Client: The target is an LVIVD repeat protein from Methanosarcina: MLFFDNDYRTVFGAASDPKVNMEPVGHFGGKTDAVDAAGNYAYVGQGQDLLILDITNPSSPVLMSMSMTKRLVGDIEISGNYACVANGDNGLSIIDISNPSSPTIKGYYAGSARYVSVSGNYAYVADLNGLMIIDISNSSSPVLKGS

The starting minibinder is: QEYSPAVLFQARRILLRKMAEDIKAGKLKWEMSRETWEAYAEQALEELEGKYHAASVDGGDAKFYRPVKQ

The predicted pose of the binder on its target:
């Protein structure tokens, strides 16, 4: 069983370690459950919508597109020209973001997806009940490699 | 206390990846022991050091960041 929300946060302990310091330089309002950034863009999940923002100036984000997905956009990780989206009980969605004004669905793997992490050619997709390890080297045809 | 919500948001993503990689390599079975999770959390924080992501969720908003390190 994965720890979510407050429970997983308690495993990071009480360490007052300033080694990882970043300062806020901007924000974008709205009820946000997911965000990732790459280059000059931020990719924001708000409800079922994927928003792509130009954050060249992060204090003044510019909305490039807003696209409704099938379910909650619960987590996002960018890998190259793709956004890997944990799309709730619709599973993993892989979205082509090479044109930020017009993102398109590229690929799909059915399941239950609350969290996603990407490393190399693999997406690691989790919910409360388990973990999927999905080969995404062919973005239009993701393949389960473990669970 | 201590870590900002932004740090915890990104550290969770790294923690998930590290556990999943070890499960794939046969070094870990999926488990809920707090001690195991704390070990991966420590590794996740070490990886995140000096590598803040430019964005995180904090207080329900998308927040954007830059490094403060000189």
């Amino acid at each position: 069983m994965l720890f979510f929300d407050n429970d997983y946060r308690t495993v990071f302990g009480a360490a007052s370690d300033p080694k990882v310091n970043m300062e806020p330089v901007g924000h974008f309002g709205g009820k946000t459950d997911a965000v990732d950034a790459a280059g000059n863009y931020a990719y924001v999940g708000q409800g079922q919508d994927l928003l792509i923002l130009d954050i060249t100036n992060p204090s003044s984000p510019v909305l490039m597109s807003m696209s409704m997905t099938k379910r909650l956009v619960g987590d996002i990780e960018i890998s190259g020209n793709y956004a890997c989206v944990a799309n709730g009980d619709n599973g993993l969605s892989i979205i082509d973001i090479s044109n930020p004004s017009s993102p398109t669905i590229k690929g799909y793997y059915a399941g239950s997806a609350r969290y996603v992490s990407v490393s190399g050619n693999y997406a690691y997709v989790a919910d409360l009940n388990g973990l999927m390890i999905i080969d995404i080297s062919n973005s239009s045809s993701p393949v389960l490699k473990g669970s | 206390q201590e870590y900002s919500p932004a740090v915890l948001f990104q550290a969770r993503r790294i923690l998930l990846r590290k556990m999943a990689e070890d499960i794939k390599a046969g070094k870990l079975k999926w488990e809920m022991s707090r001690e195991t999770w704390e070990a991966y959390a420590e590794q996740a924080l070490e990886e995140l050091e000096g590598k803040y992501h430019a964005a995180s969720v904090d207080g329900g908003d998308a927040k954007f960041y830059r490094p403060v390190k000189q």

Consultant: All structures and binding effects here are predicted by computation, not measured.

Client: The first trial is L8W/L45M/Y52N. The binder's L8 touches the target's R9 and F12, L45 touches F12, and Y52 lies against V20, N21 and M22. Tell me if this compromises binding.

Consultant: No, predicted binding is intact but no better, so the starting sequence remains the working design. W8 adds the target's Y8 and M45 adds P18, while N52 keeps only M22. Gains and losses may cancel.

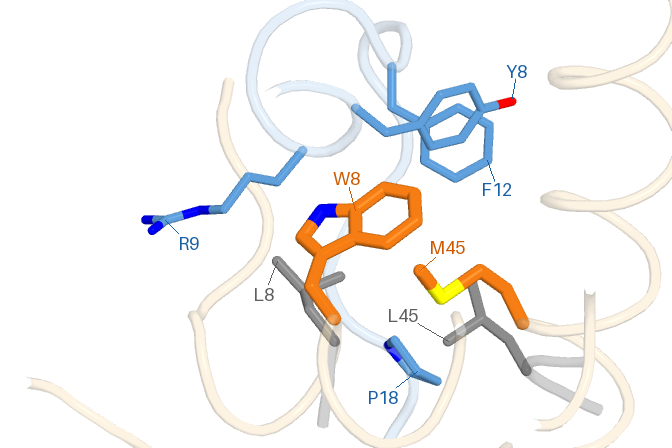
L8W and L45M beside the target's Y8, R9, F12 and P18, with old side chains gray, new ones orange and target residues blue. In every panel, a dashed line is a polar contact in that particular model; the text goes by what most predictions agree on, which may be fewer bonds.

Client: In helix 1, R12 touches the target's Y8 and Y115 and forms a salt bridge with D75. True or false: R12K would boost affinity.

Consultant: False; predicted affinity stays level, and R12 stays. Lysine keeps the same contacts, suggesting that either long, positive side chain serves.

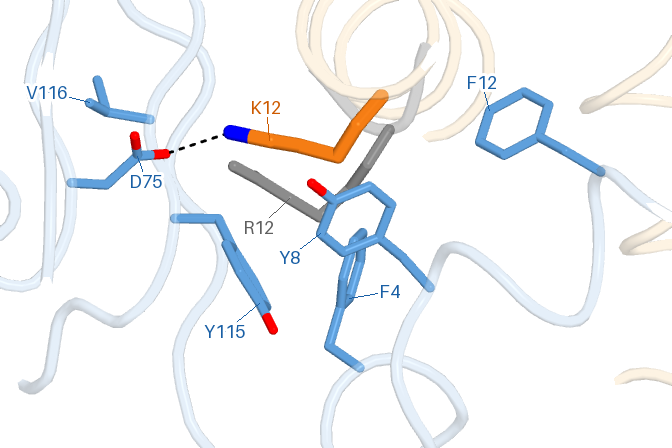
R12K with the target's Y8, D75 and Y115.

Client: Q1 grazes the target's A14, H53 grazes M22 and D36, and M19 has no steady partner. Is Q1M/M19Q/H53I expected to enhance or reduce affinity?

Consultant: It is expected to enhance it, and becomes the working design. The pose shifts: Q19 hydrogen-bonds to the target's F3 backbone, I53 rests on M22, and M1 brushes N21. The firmer contacts may help, but no single mutation can take the credit.

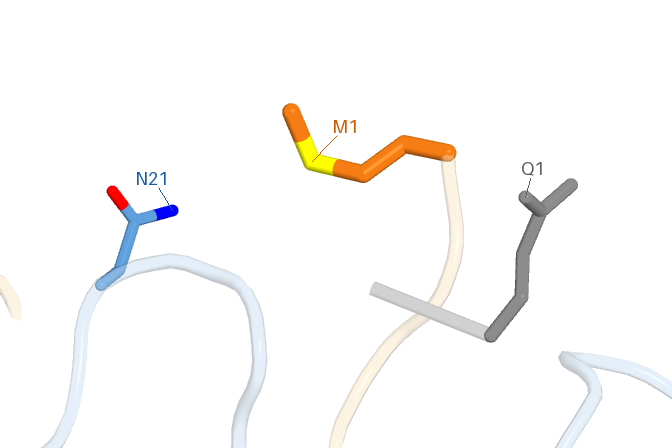
Q1M near the target's N21, with the old binder laid onto the new pose.

Client: Y52 now touches the target's V25 and P58. F64, in strand 2, pairs with the backbone of V25 and G26, its ring among H27, F28, A42, I55 and P58. Is Y52W/F64Y deleterious?

Consultant: Yes, it is predicted to be, and we drop it. No reliable binding arrangement emerges. A hydroxyl might suit F64's largely nonpolar pocket poorly, though the bulkier W52 could also be responsible.

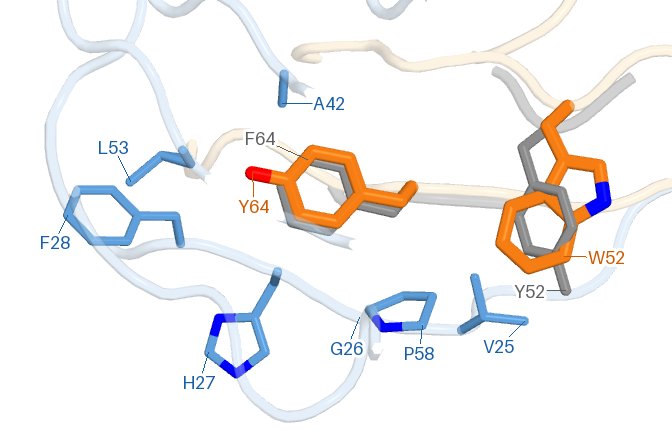
F64Y and Y52W with the target's V25, F28, A42 and P58.

Client: L16 nestles against the target's F3, F4, Y115, V116, S117 and Y124. Q19 bonds to F3, and Y65 covers P18 and M22 through P24. Tell me if L16Y/Q19F/Y65R compromises binding.

Consultant: Yes, predicted binding is severely compromised, so it is discarded. The binder's placement becomes uncertain. Crowding at 16, a lost hydrogen bond at 19 or a lost ring at 65 could each contribute.

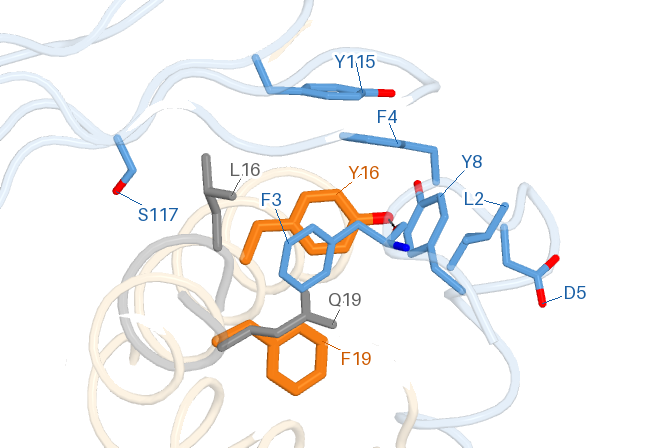
L16Y and Q19F near the target's F3, F4, Y115 and S117.

Client: W30 touches the target's M1 and L2, and A54 touches V35 and D36. True or false: W30Y/A54L would boost affinity.

Consultant: False; computed affinity hardly moves, so the working design stands. Y30 has no lasting partner and L54 meets the target's M22, which the binder's I53 leaves. It looks like an even exchange.

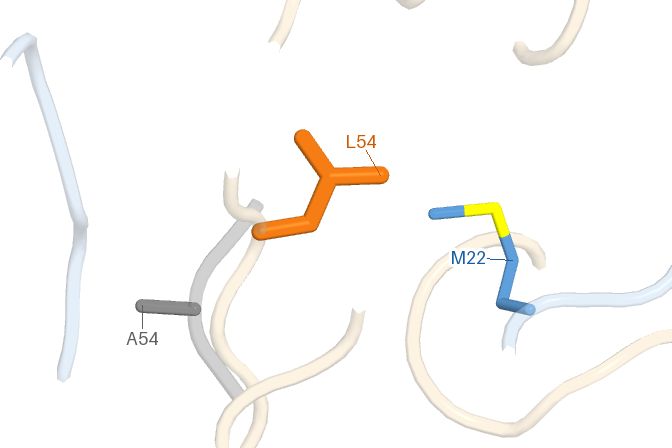
A54L by the target's M22, with the old binder laid onto the new pose.

Client: Next is E2M/L16A/A62Y/Y65I, with L16 and Y65 placed as before. E2 skims the target's K19, while A62 pairs with F28's backbone and touches T32 and V44. Is this expected to enhance or reduce affinity?

Consultant: It is expected to reduce it sharply, and is rejected. No trustworthy complex forms. Alanine may leave a gap at 16, and tyrosine may crowd 62. L16 and Y65 have again changed together, so their effects remain entangled.

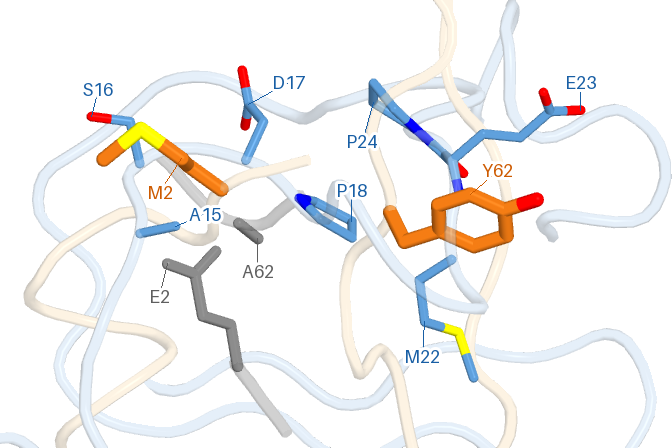
A62Y and E2M with the target's A15 through P18 and M22 through P24, the variant laid onto the earlier pose.

Client: K51 lightly touches the target's M22, and K63 skims G26 and H27. D61 hydrogen-bonds to H27 and G30, and V68 pairs with N21's backbone. Is K51T/D61M/K63Y/V68I deleterious?

Consultant: No, it is predicted to be advantageous and is carried forward. M61 lies along the target's H27, F28 and G29, Y63 leans on H27, I68 keeps the pairing, and T51 makes no steady contact. Covering this strand edge with uncharged side chains may outweigh the lost hydrogen bonds.

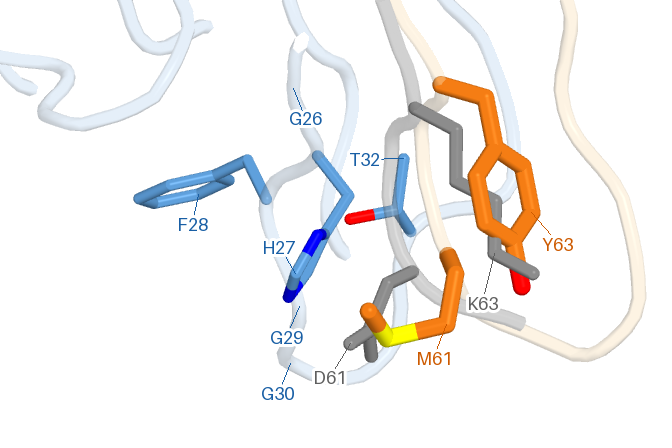
D61M and K63Y along the target's G26 through G30.

Client: M32 has no steady target contact, and S56 only brushes the target's V35. Tell me if M32L/S56A compromises binding.

Consultant: It doesn't; it strengthens predicted binding, and we keep both mutations. Their own contacts are unchanged and don't explain the gain. Nearby, the binder's A55 picks up the target's D36, and V57 trades D33 for A34.

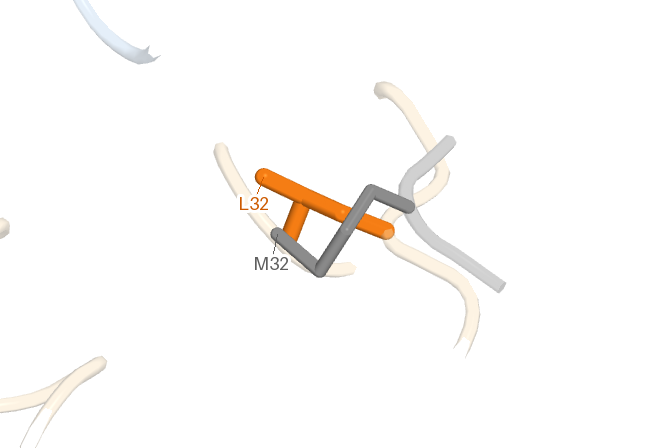
M32L with the old binder laid onto the new pose and no target residue close enough to draw.

Client: R13 forms salt bridges with the target's D36 and E77 and bonds to the V35 and I76 backbones. E21 hydrogen-bonds to Y124, and A55 touches V35 and D36. True or false: R13E/E21A/A55G would boost affinity.

Consultant: False; modelled affinity falls steeply, so we discard it. E13 puts negative charge near the target's D75 and E77, A21 loses Y124, and G55 makes only glancing contact. Repulsion replacing attraction is a likely cause, though it isn't isolated.

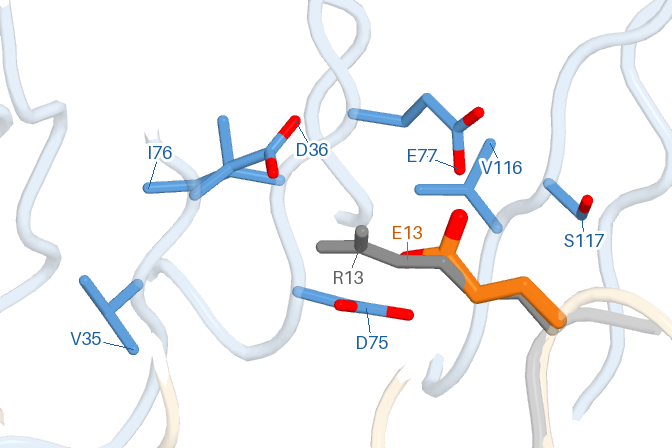
R13E among the target's D36, D75 and E77.

Client: L45, in helix 2, now touches the target's N21. Is L45N expected to enhance or reduce affinity?

Consultant: It is expected to reduce it greatly, so leucine stays. The binder has no dependable placement, which that small contact hardly explains. Methionine was tolerated earlier alongside other mutations, so a nonpolar side chain here may support the binder's fold. Asparagine also favors helices less.

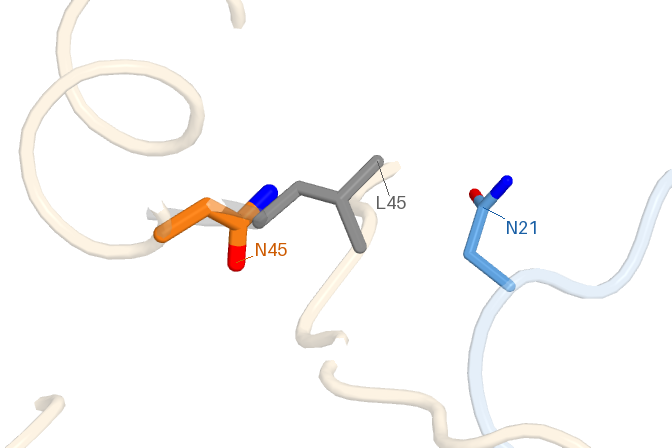
L45N near the target's N21, with the variant laid onto the earlier pose.

Client: E2 rests against the target's P18, and L8 against Y8. Is E2D/L8A deleterious?

Consultant: No, it is predicted to be neutral and isn't adopted. D2 moves to the target's A14 and A15, and A8 meets R9. With tryptophan also tolerated earlier, size seems to matter little at 8.

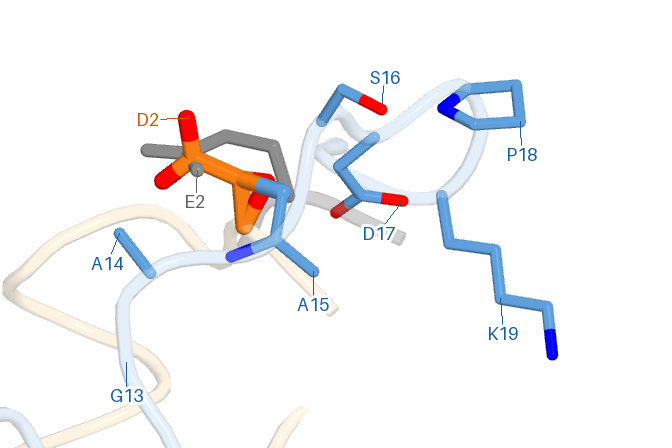
E2D beside the target's A14, A15 and P18.

Client: F64 occupies its pocket, and P67 touches the target's M22. Tell me if F64Y/P67D compromises binding.

Consultant: Yes, heavily, in the prediction, and it is dropped. Y64 keeps the strand pairing and bonds to the target's H27 backbone but loses F28, while D67 only skims N21 and M22. Tyrosine again looks suspect, although swapping proline for a charge may also cost.

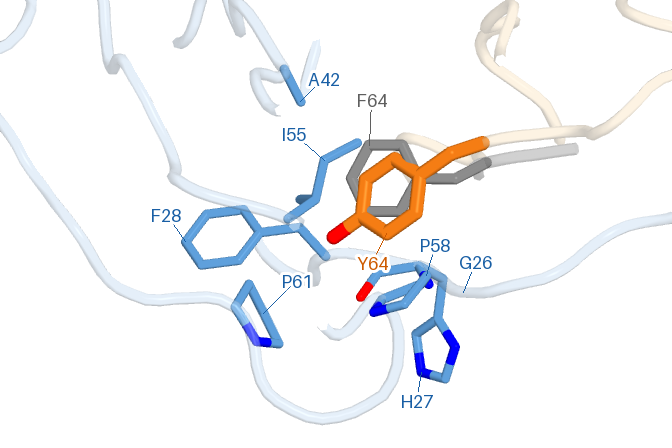
F64Y among the target's H27, F28, A42, I55 and P58.

Client: L15 touches the target's F3, W30 grazes M1, and F64 sits as before. True or false: L15V/W30F/F64I would boost affinity.

Consultant: False; predicted affinity drops a long way, and the working design stands. The pose shifts, V15 loses contact, and F30 reaches the target's N129 through L131. I64 keeps the backbone pairing but touches only V25 and G26, suggesting it cannot fill the pocket as the ring does.

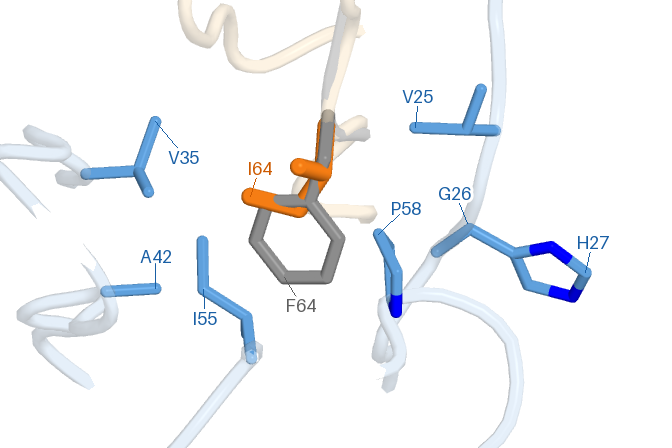
F64I with the target's V25, G26, A42, I55 and P58.

Client: K24 touches the target's I133, and Y52 now only skirts G39, N40 and T56. Is K24E/Y52R expected to enhance or reduce affinity?

Consultant: It is expected to enhance it, and is carried forward. E24 keeps I133 and adds a salt bridge with the target's K145. R52 hydrogen-bonds to N40 and the G39 and I55 backbones. Arginine's reach and hydrogen-bond donors plausibly suit these loops, but either mutation could drive the gain.

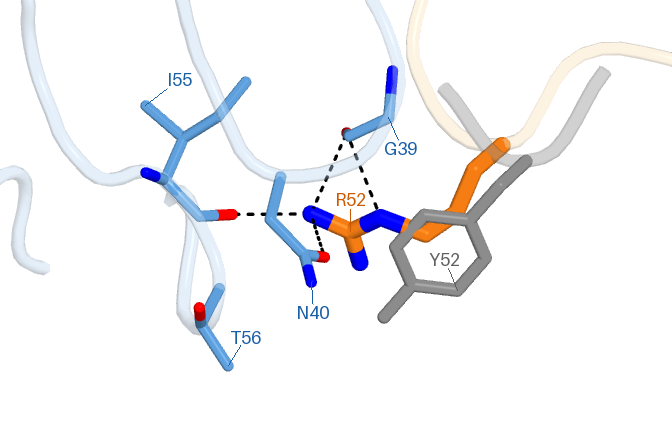
Y52R with the target's G39, N40, I55 and T56.

Client: F9, in helix 1, lies against the target's V35. Is F9Q deleterious?

Consultant: No, it is predicted to be advantageous, and we keep it. Q9 hydrogen-bonds to V35's backbone, which the binder's R13 releases. The amide probably satisfies a polar backbone group that a phenyl ring cannot.

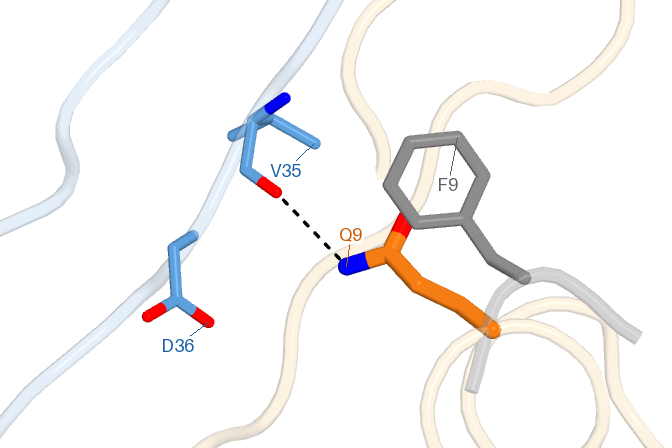
F9Q beside the target's V35 and D36.

Client: Which design is best overall?

Consultant: That last one, predicted to bind far better than the start: MEYSPAVLQQARRILLRKQAEDIEAGKLKWELSRETWEAYAEQALEELEGTRIAAAVDGGMAYFYRPIKQ

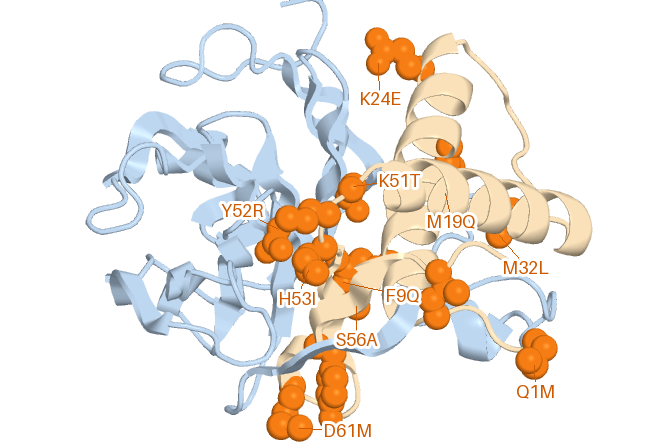
The final complex, target pale blue and binder pale orange, with side chains that differ from the start as orange spheres.

Client: What does this target want from a binder?

Consultant: The predictions favor a strand pairing with the target's backbone between N21 and F28. On it, F64 fills the pocket by F28, A42, I55 and P58, Y65 covers M22 through P24, and A62 stays small.

On helix 1, they favor positive R13 facing the target's D36 and E77, medium-sized nonpolar L16 against Y115 and Y124, and Q9 bonding to V35's backbone. M61, Y63, R52 and E24 arrive in favorable combinations, though E24's salt bridge doesn't persist in the final model. Positions 8 and 12 tolerate the changes tried.

The predictions argue against asparagine at 45. With less certainty, since other mutations came along, they also disfavor negative charge at 13, tyrosine or isoleucine at 64, a much larger or smaller residue at 16, and losing the ring at 65.